The target is a DUF4262 domain-containing protein from Janthinobacterium.

Target sequence: MVRQAGEDASEQKVIDDIATHGWHCVHISGDEEGPGYSFTIGVYHSFGLPDFLIMGLPQATAHQILDVALDAARSGAITDFTCTTDALLKGHPCAFVRVPEAQYRDYVGYARWYYQGNDFTLQQIVWPSRDGHFPWDAEAGEAYVASQPLLGPAPRLA

Starting minibinder: MSRYADLSASELVKLLEEAVERGDSWELILLLERVERILREAGGGETEEERALREVYDRYFPPRPNSEIIFRESEEAEKGYRRYQ

Structure prediction before any mutation:
């Protein structure tokens, strides 16, 4: 059962956005503890699709990619999260990492609040380096890898 | 950092407009990292140059109605995401 009412304006905005738009987007700024990241709340509730998370990109870019990811998943352009997709960044295939529930508390506490627990699925969108490498590739540069911590095990790509 | 780390807000206005026009995704990502940092750090005390930058940024990346920004190092960050842990 999802949250029906908030106790402050921020909580109520999450509820209202999901009721109105089907989802709400949270942008967490970066600091010394790690890069900034963005995630959805409400995609699982509204559409029966995983919520999405993306690390290490500017907020405008992150929000645009999350919009496109939701649209692609809803239309059926993305159905298999074990595969890369060309749908999110033109010319740059992205991958997905399933986020295990053990990570939810540290990264998506606001989603846990909305869902009143961990009963939702979450996929991290993993963008490639300029050279087309992913963080699990030996050739990936240190700065790129550091900008995109993986929240779950590296995928076995089909 | 990026080659944009030392650029002023006024220099970034032109580069941002050009990168948007070209549709150059990687250039735009690098520029936006710098642009968003400048605008975040300015807060309520923006210079004229920073206001011009914000105007261009908002024109191409208007605030989304269904979003919220939480600054991790702020007191609000502790209330926004960690209080639900």

Every structure and effect on binding here is a computed prediction, presumably a reasonable guess, and not a measurement.

Trial 1, N66->S + E68->W + R72->Y, comes out far behind the starting design in the prediction. In the parent, binder N66 and E68 pair backbone to backbone with the target strand at C25 and H27, E68 also hydrogen-bonds to target S10, and R72 forms a salt bridge with target D31. The variant cannot be placed reliably. Losing polar contacts while adding two bulky rings may disturb the pairing, but no single swap can be blamed.

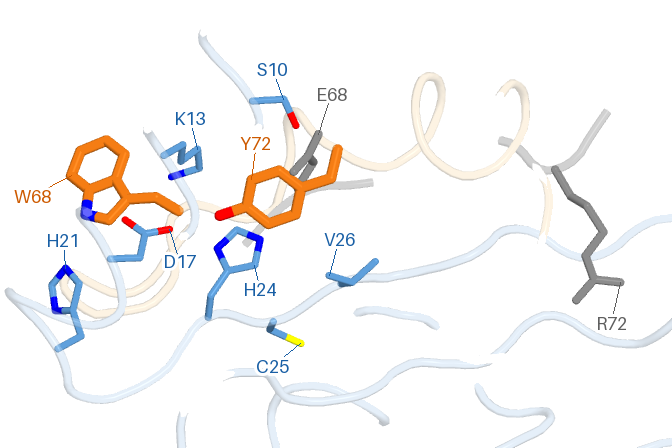
R72->Y and E68->W overlaid on the parent's pose, with old side chains gray, new ones orange, and target residues, including S10, H24 and C25, blue. In every panel, a dashed line is a polar contact in that particular model; the description keeps to bonds found in a majority of the models.

Trial 2 makes E36->R + R64->Q + I70->T, and predicted affinity is much lower. The parent's E36 accepts hydrogen bonds from the backbone of target Q59 and A60, which an arginine side chain cannot do. Binder R64 pairs with target D67, and I70 lies against target V26, I28 and Y110. No dependable pose emerges, plausibly because hydrogen bonds, a salt bridge and nonpolar packing all suffer together.

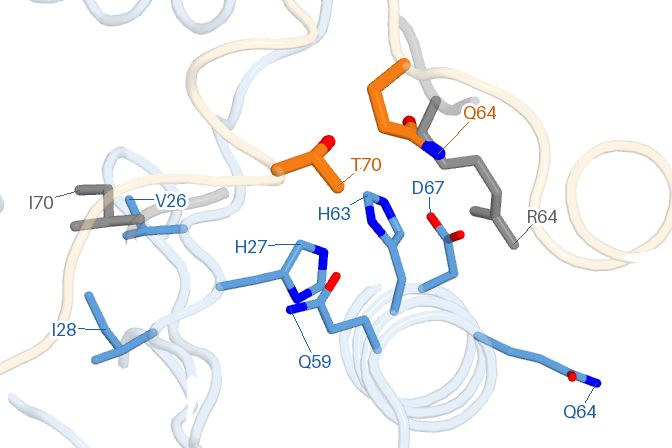
I70->T and R64->Q on the parent's pose, with target V26, I28, H63 and D67.

In trial 3, E73->D + A77->G + Q85->R comes out about level in the prediction, and the parent stays. The shorter D73 loses the hydrogen bond to target S29, while position 77 has no lasting contact either way. Binder R85 trades contacts with target R105 for a salt bridge to target D106. These changes may be minor, or they may cancel.

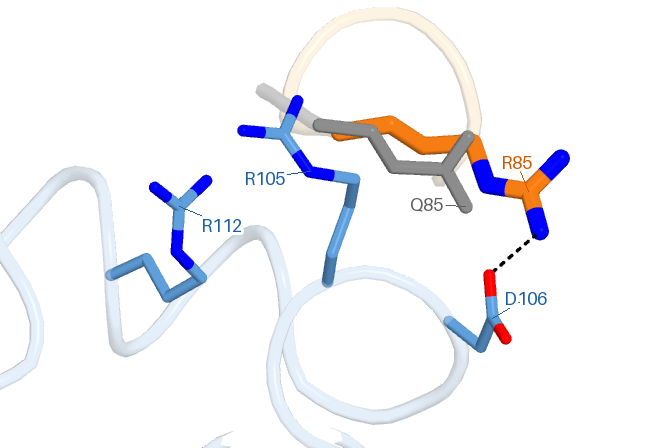
Q85->R beside target R105, D106 and R112.

Trial 4 tries I29->Y + E73->G, which falls far behind in the prediction. Binder I29, on the second helix, normally nestles against target L57, P58 and T61, and the variant has no trustworthy placement. Since trial 3 gives up the E73 hydrogen bond without net cost, I suspect the tyrosine is too large, although glycine could also loosen the binder's loop.

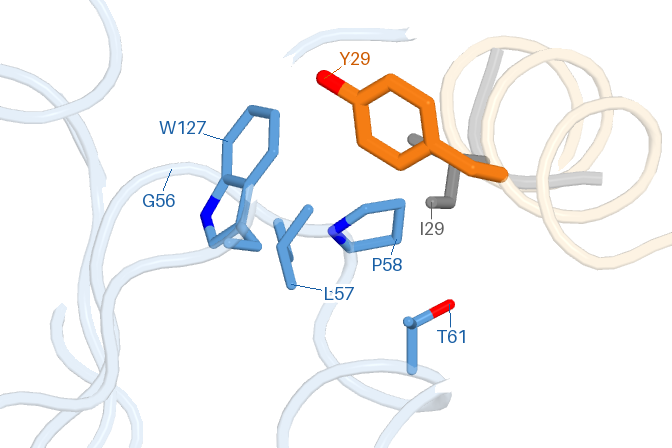
I29->Y among target L57, P58 and T61.

With W26->F + S67->V in trial 5, predicted affinity is higher, and this becomes the parent. Binder F26 loses tryptophan's hydrogen bond to target H92 but still packs against H92, W127, P128, S129 and R130, so that bond looks dispensable. Where binder S67 rests on target C25, valine only grazes its surroundings, and binder P65 gains contact with target H21. Valine's preference for strands may help, or the smaller ring may fit better; the two are not separated.

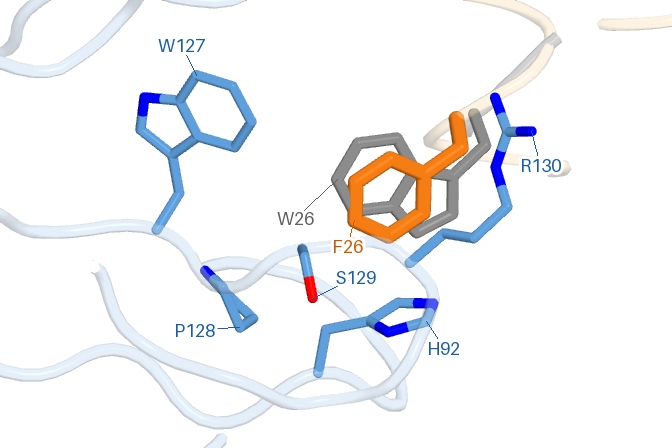
W26->F against target H92 and W127 through R130.

Trial 6 combines L32->A + R83->Y + Q85->Y and lands far behind the new parent in the prediction. Binder L32 has been covering target P58, and R83 bridging to target D8 and E11, whereas Q85 only brushes the surface. The variant's position is uncertain, but alanine would cover less of the proline, and tyrosine offers the two acids no positive charge.

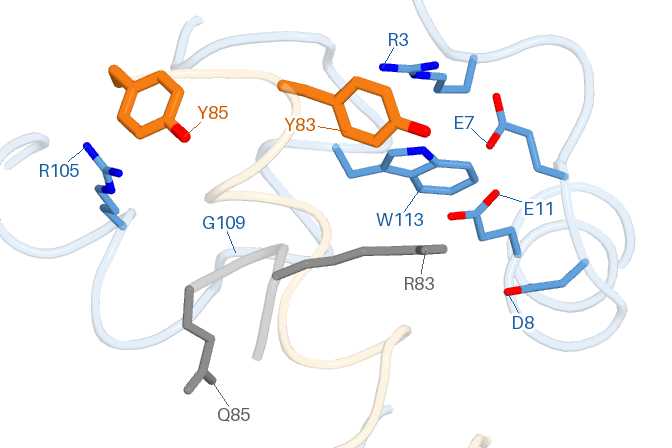
Q85->Y and R83->Y on the parent's pose, near target D8, E11, R105 and W113.

For trial 7, F61->L + E68->L + R83->Q, predicted affinity drops sharply. In the parent, F61 touches target A60, E68 hydrogen-bonds to target S10, and R83 pairs with target D8 and E11. There is no reliable new pose to inspect. As in trial 6, position 83 loses its charge, a reasonable suspect, though either leucine could contribute.

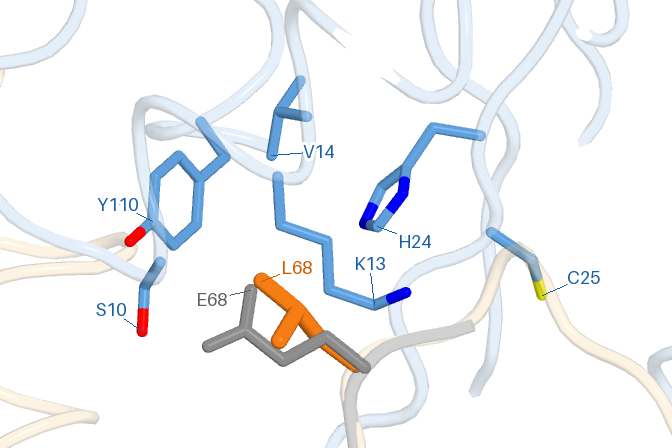
E68->L near target S10, V14, H24 and Y110.

Trial 8, L32->M + E68->R + Q85->S, has much lower predicted affinity. Binder M32 still meets target P58, R68 keeps the strand pairing and now bonds to the backbone of target S10, and S85 rests on target R105. Binder N66 and V67 gain contacts, but the second helix loses some: F26 with target W127, and I29 and E33 with target P58. Methionine may unsettle that helix, though the contacts at the swapped positions hardly explain so large a fall.

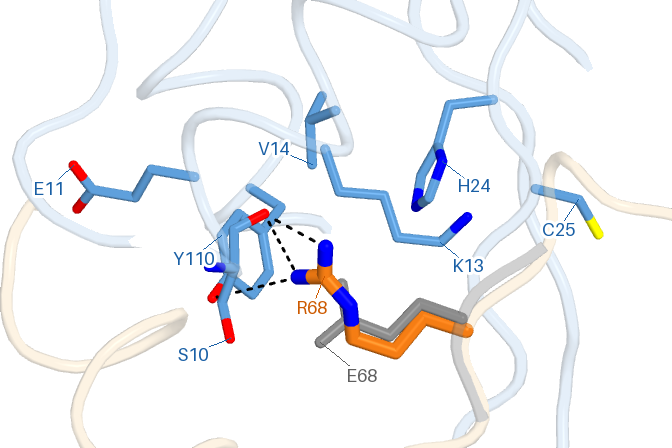
E68->R with target S10, E11, K13 and H24.

In trial 9, E36->M + Y84->F + Q85->N ends up far behind in the prediction. Methionine cannot reproduce the hydrogen bonds from binder E36 to the target backbone at Q59 and A60, the start of a helix, where a carboxylate is well suited. Phenylalanine keeps the ring that Y84 lays against target Y110 and W113 but lacks the hydroxyl for bonding to target E11. With no settled pose, either loss could matter, probably more than the change at the lightly engaged Q85.

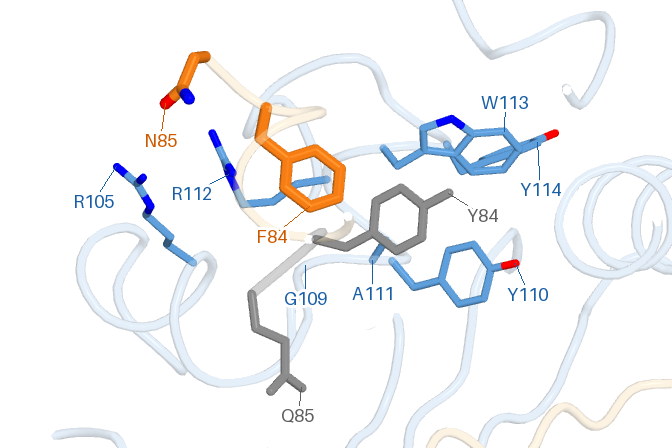
Y84->F and Q85->N on the parent's pose, beside target R105, Y110 and W113.

Trial 10 brings F26->K + E33->S + R64->L, and predicted affinity is far lower. The complex is too uncertain to read, but lysine would replace a well-packed ring with a positive charge beside target R130. Serine would shorten the reach of binder position 33 toward target P58, and leucine cannot keep the salt bridge from binder R64 to target D67.

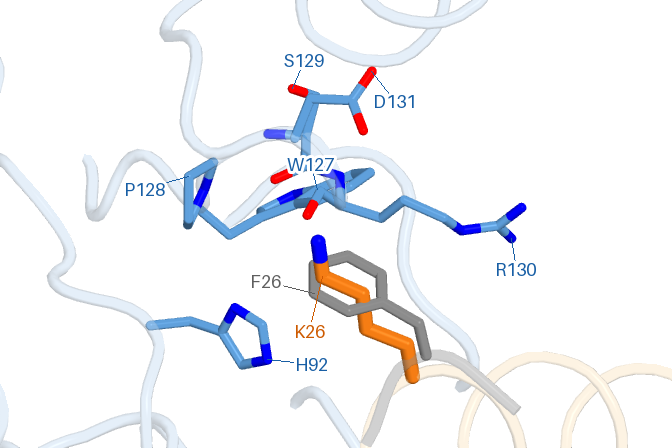
F26->K on the parent's pose, facing target H92, W127 and R130.

Trial 11, I69->Q + R83->N, trails the parent by a wide margin in the prediction. Binder I69 packs against target H27 and Q59, and its branched, nonpolar side chain suits a strand better than glutamine does. Asparagine at 83 removes the charge facing target D8 and E11. Both are plausible costs, though the variant gives no dependable geometry to check.

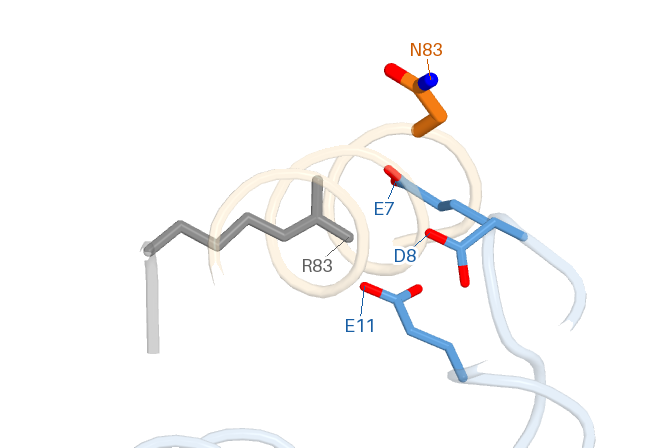
R83->N on the parent's pose, with target E7, D8 and E11.

Trial 12 makes E68->T + F71->Y + R83->K, which comes out ahead in the prediction and is carried forward. Binder T68 keeps the backbone pairing with target C25 and H27, and exchanges the bond to target S10 for packing and hydrogen bonds with target H24. Binder Y71 rests on target S29 as phenylalanine did, and K83 retains the salt bridge to target E11, though not D8. Threonine, a good strand former with a short polar reach, is the likeliest contributor, but it is not tested alone.

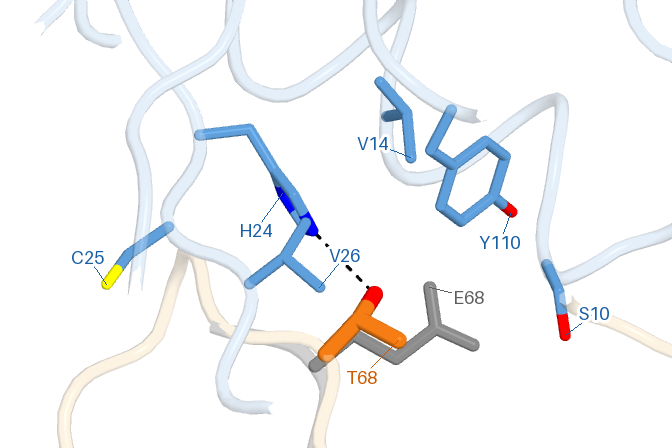
E68->T beside target S10, H24, C25 and V26.

With F26->L + I70->V in trial 13, predicted affinity falls a long way. Binder V70 preserves the strand pairing and the contact with target I28. L26, however, reaches only target H92 and R130, leaving W127, P128 and S129, and binder D24 loses its salt bridge to target R130. Leucine seems a poor substitute for a broad, flat ring on this loop.

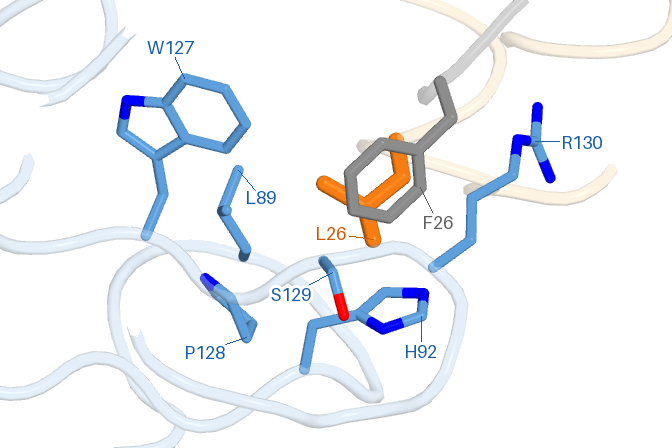
F26->L with target L89, H92 and W127 through R130.

Trial 14 pairs F26->L + Y57->L and also comes out far behind in the prediction. The same contacts disappear at binder positions 26 and 24, and L57 no longer holds tyrosine's contact with target A60. New packing on target L89 and D31 does not compensate. Seeing the same losses twice strengthens the case against L26, although each trial includes a second swap.

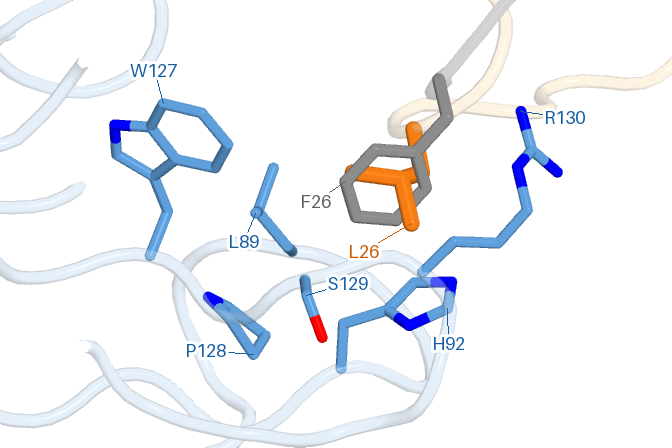
F26->L near target H92, W127, P128 and R130.

Trial 15 is L7->A + A77->G + Y81->F; predicted affinity is higher, making this the parent. Binder positions 7 and 77 have no persistent target contact before or after, and F81 sits on target I28 just as tyrosine did. Elsewhere, binder K83 regains target D8, but R72 loses some contacts and E78 approaches the like-charged target D31. Shedding a hydroxyl beside a nonpolar residue might help, yet the contacts do not really explain the gain.

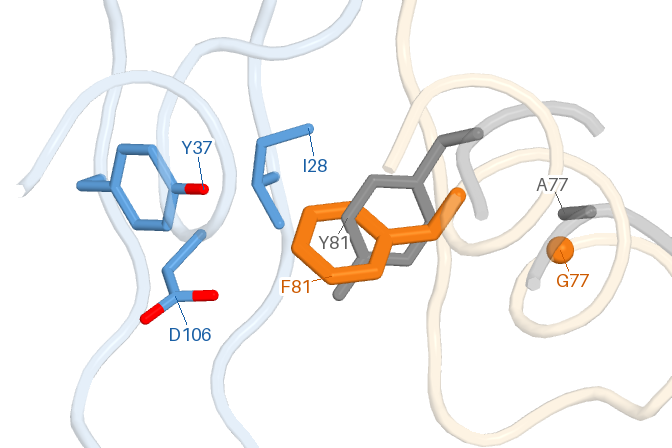
Y81->F and A77->G with target I28, Y37 and D106.

In trial 16, I69->N + R72->Y comes out behind in the prediction. Binder N69 still touches target H27 and hydrogen-bonds to target Q59 in place of packing against it. Y72 keeps its backbone bond to target S29 but loses target I28, and merely leans on target D31 where arginine made a salt bridge. The new contacts apparently do not repay the lost packing and charge pairing.

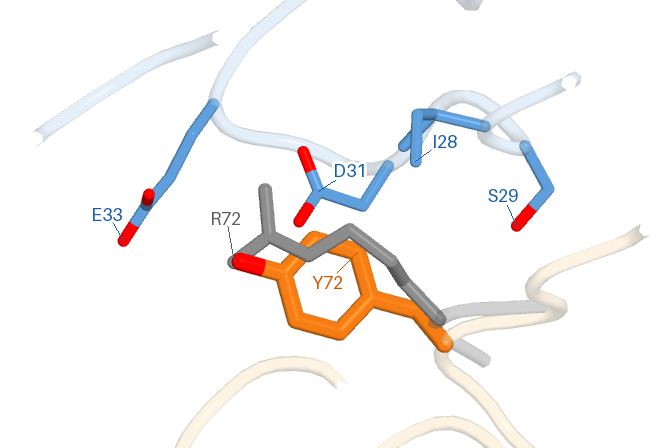
R72->Y beside target I28, S29, D31 and E33.

Trial 17, F26->D + R72->H, gives much lower predicted affinity. Binder D26 gains a hydrogen bond to target H92 and a salt bridge to target R130, but abandons target W127 through S129, while binder D24 loses its own bridge to R130. Binder H72 keeps target I28 and replaces the salt bridge to D31 with a hydrogen bond. The losses around position 26 echo those with leucine, suggesting that polar bonds cannot stand in for the ring.

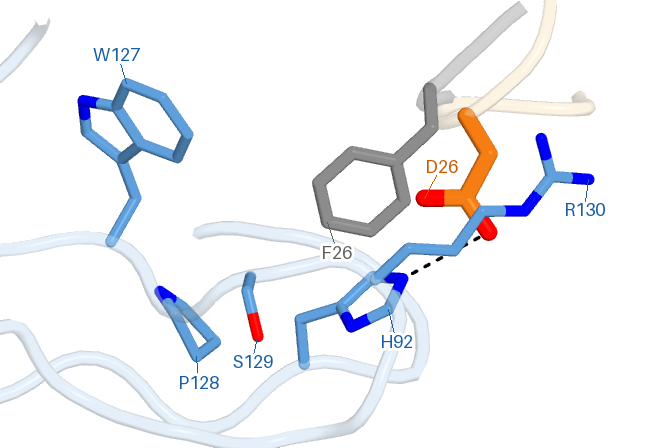
F26->D against target H92, W127, P128 and R130.

The best design is that of trial 15, far ahead of the start in the prediction. It carries L7->A + W26->F + S67->V + E68->T + F71->Y + A77->G + Y81->F + R83->K.

Final sequence: MSRYADASASELVKLLEEAVERGDSFELILLLERVERILREAGGGETEEERALREVYDRYFPPRPNVTIIYRESEEGEKGFRKYQ

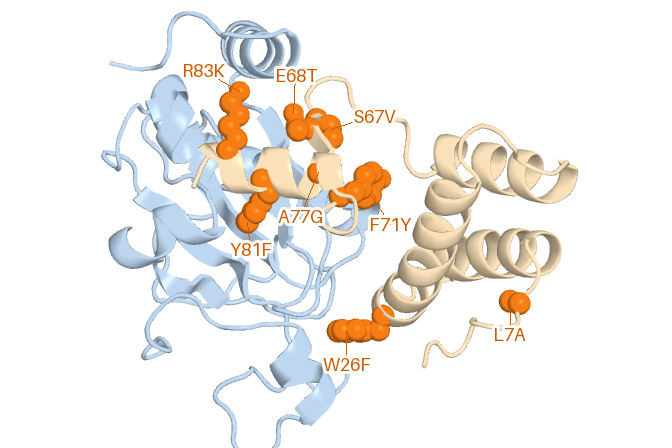
The final complex, with the target pale blue, the binder pale orange, and side chains that differ from the start as orange spheres.

The predictions favor a binder that pairs a short strand with target C25 through S29 and supports it on both sides. Along that stretch, the preferred combination has asparagine at binder position 66, threonine at 68 against target H24, branched nonpolar residues at 69 and 70, and arginine at 72 for target D31.

On one side, they favor an aromatic ring at binder 26, spanning target H92 and W127 through R130, and aliphatic side chains at 29 and 32 over target P58. The best design also keeps binder E36 at the start of the target helix, rings at 57 and 61 on target A60, and R64 opposite target D67. On the other side, it has a ring at binder 81 on target I28, a positive charge at 83 for target D8 and E11, and tyrosine at 84 against target Y110 and W113.

The swaps to avoid, by these predictions, are a non-aromatic residue at binder 26, a neutral one at 64, 72 or 83, a polar one at 69, tryptophan, leucine or arginine at 68, and loss of the carboxylate at 36. Each was tried alongside other swaps, so these are recurring patterns, with the ring at 26 best supported by the modelled contacts.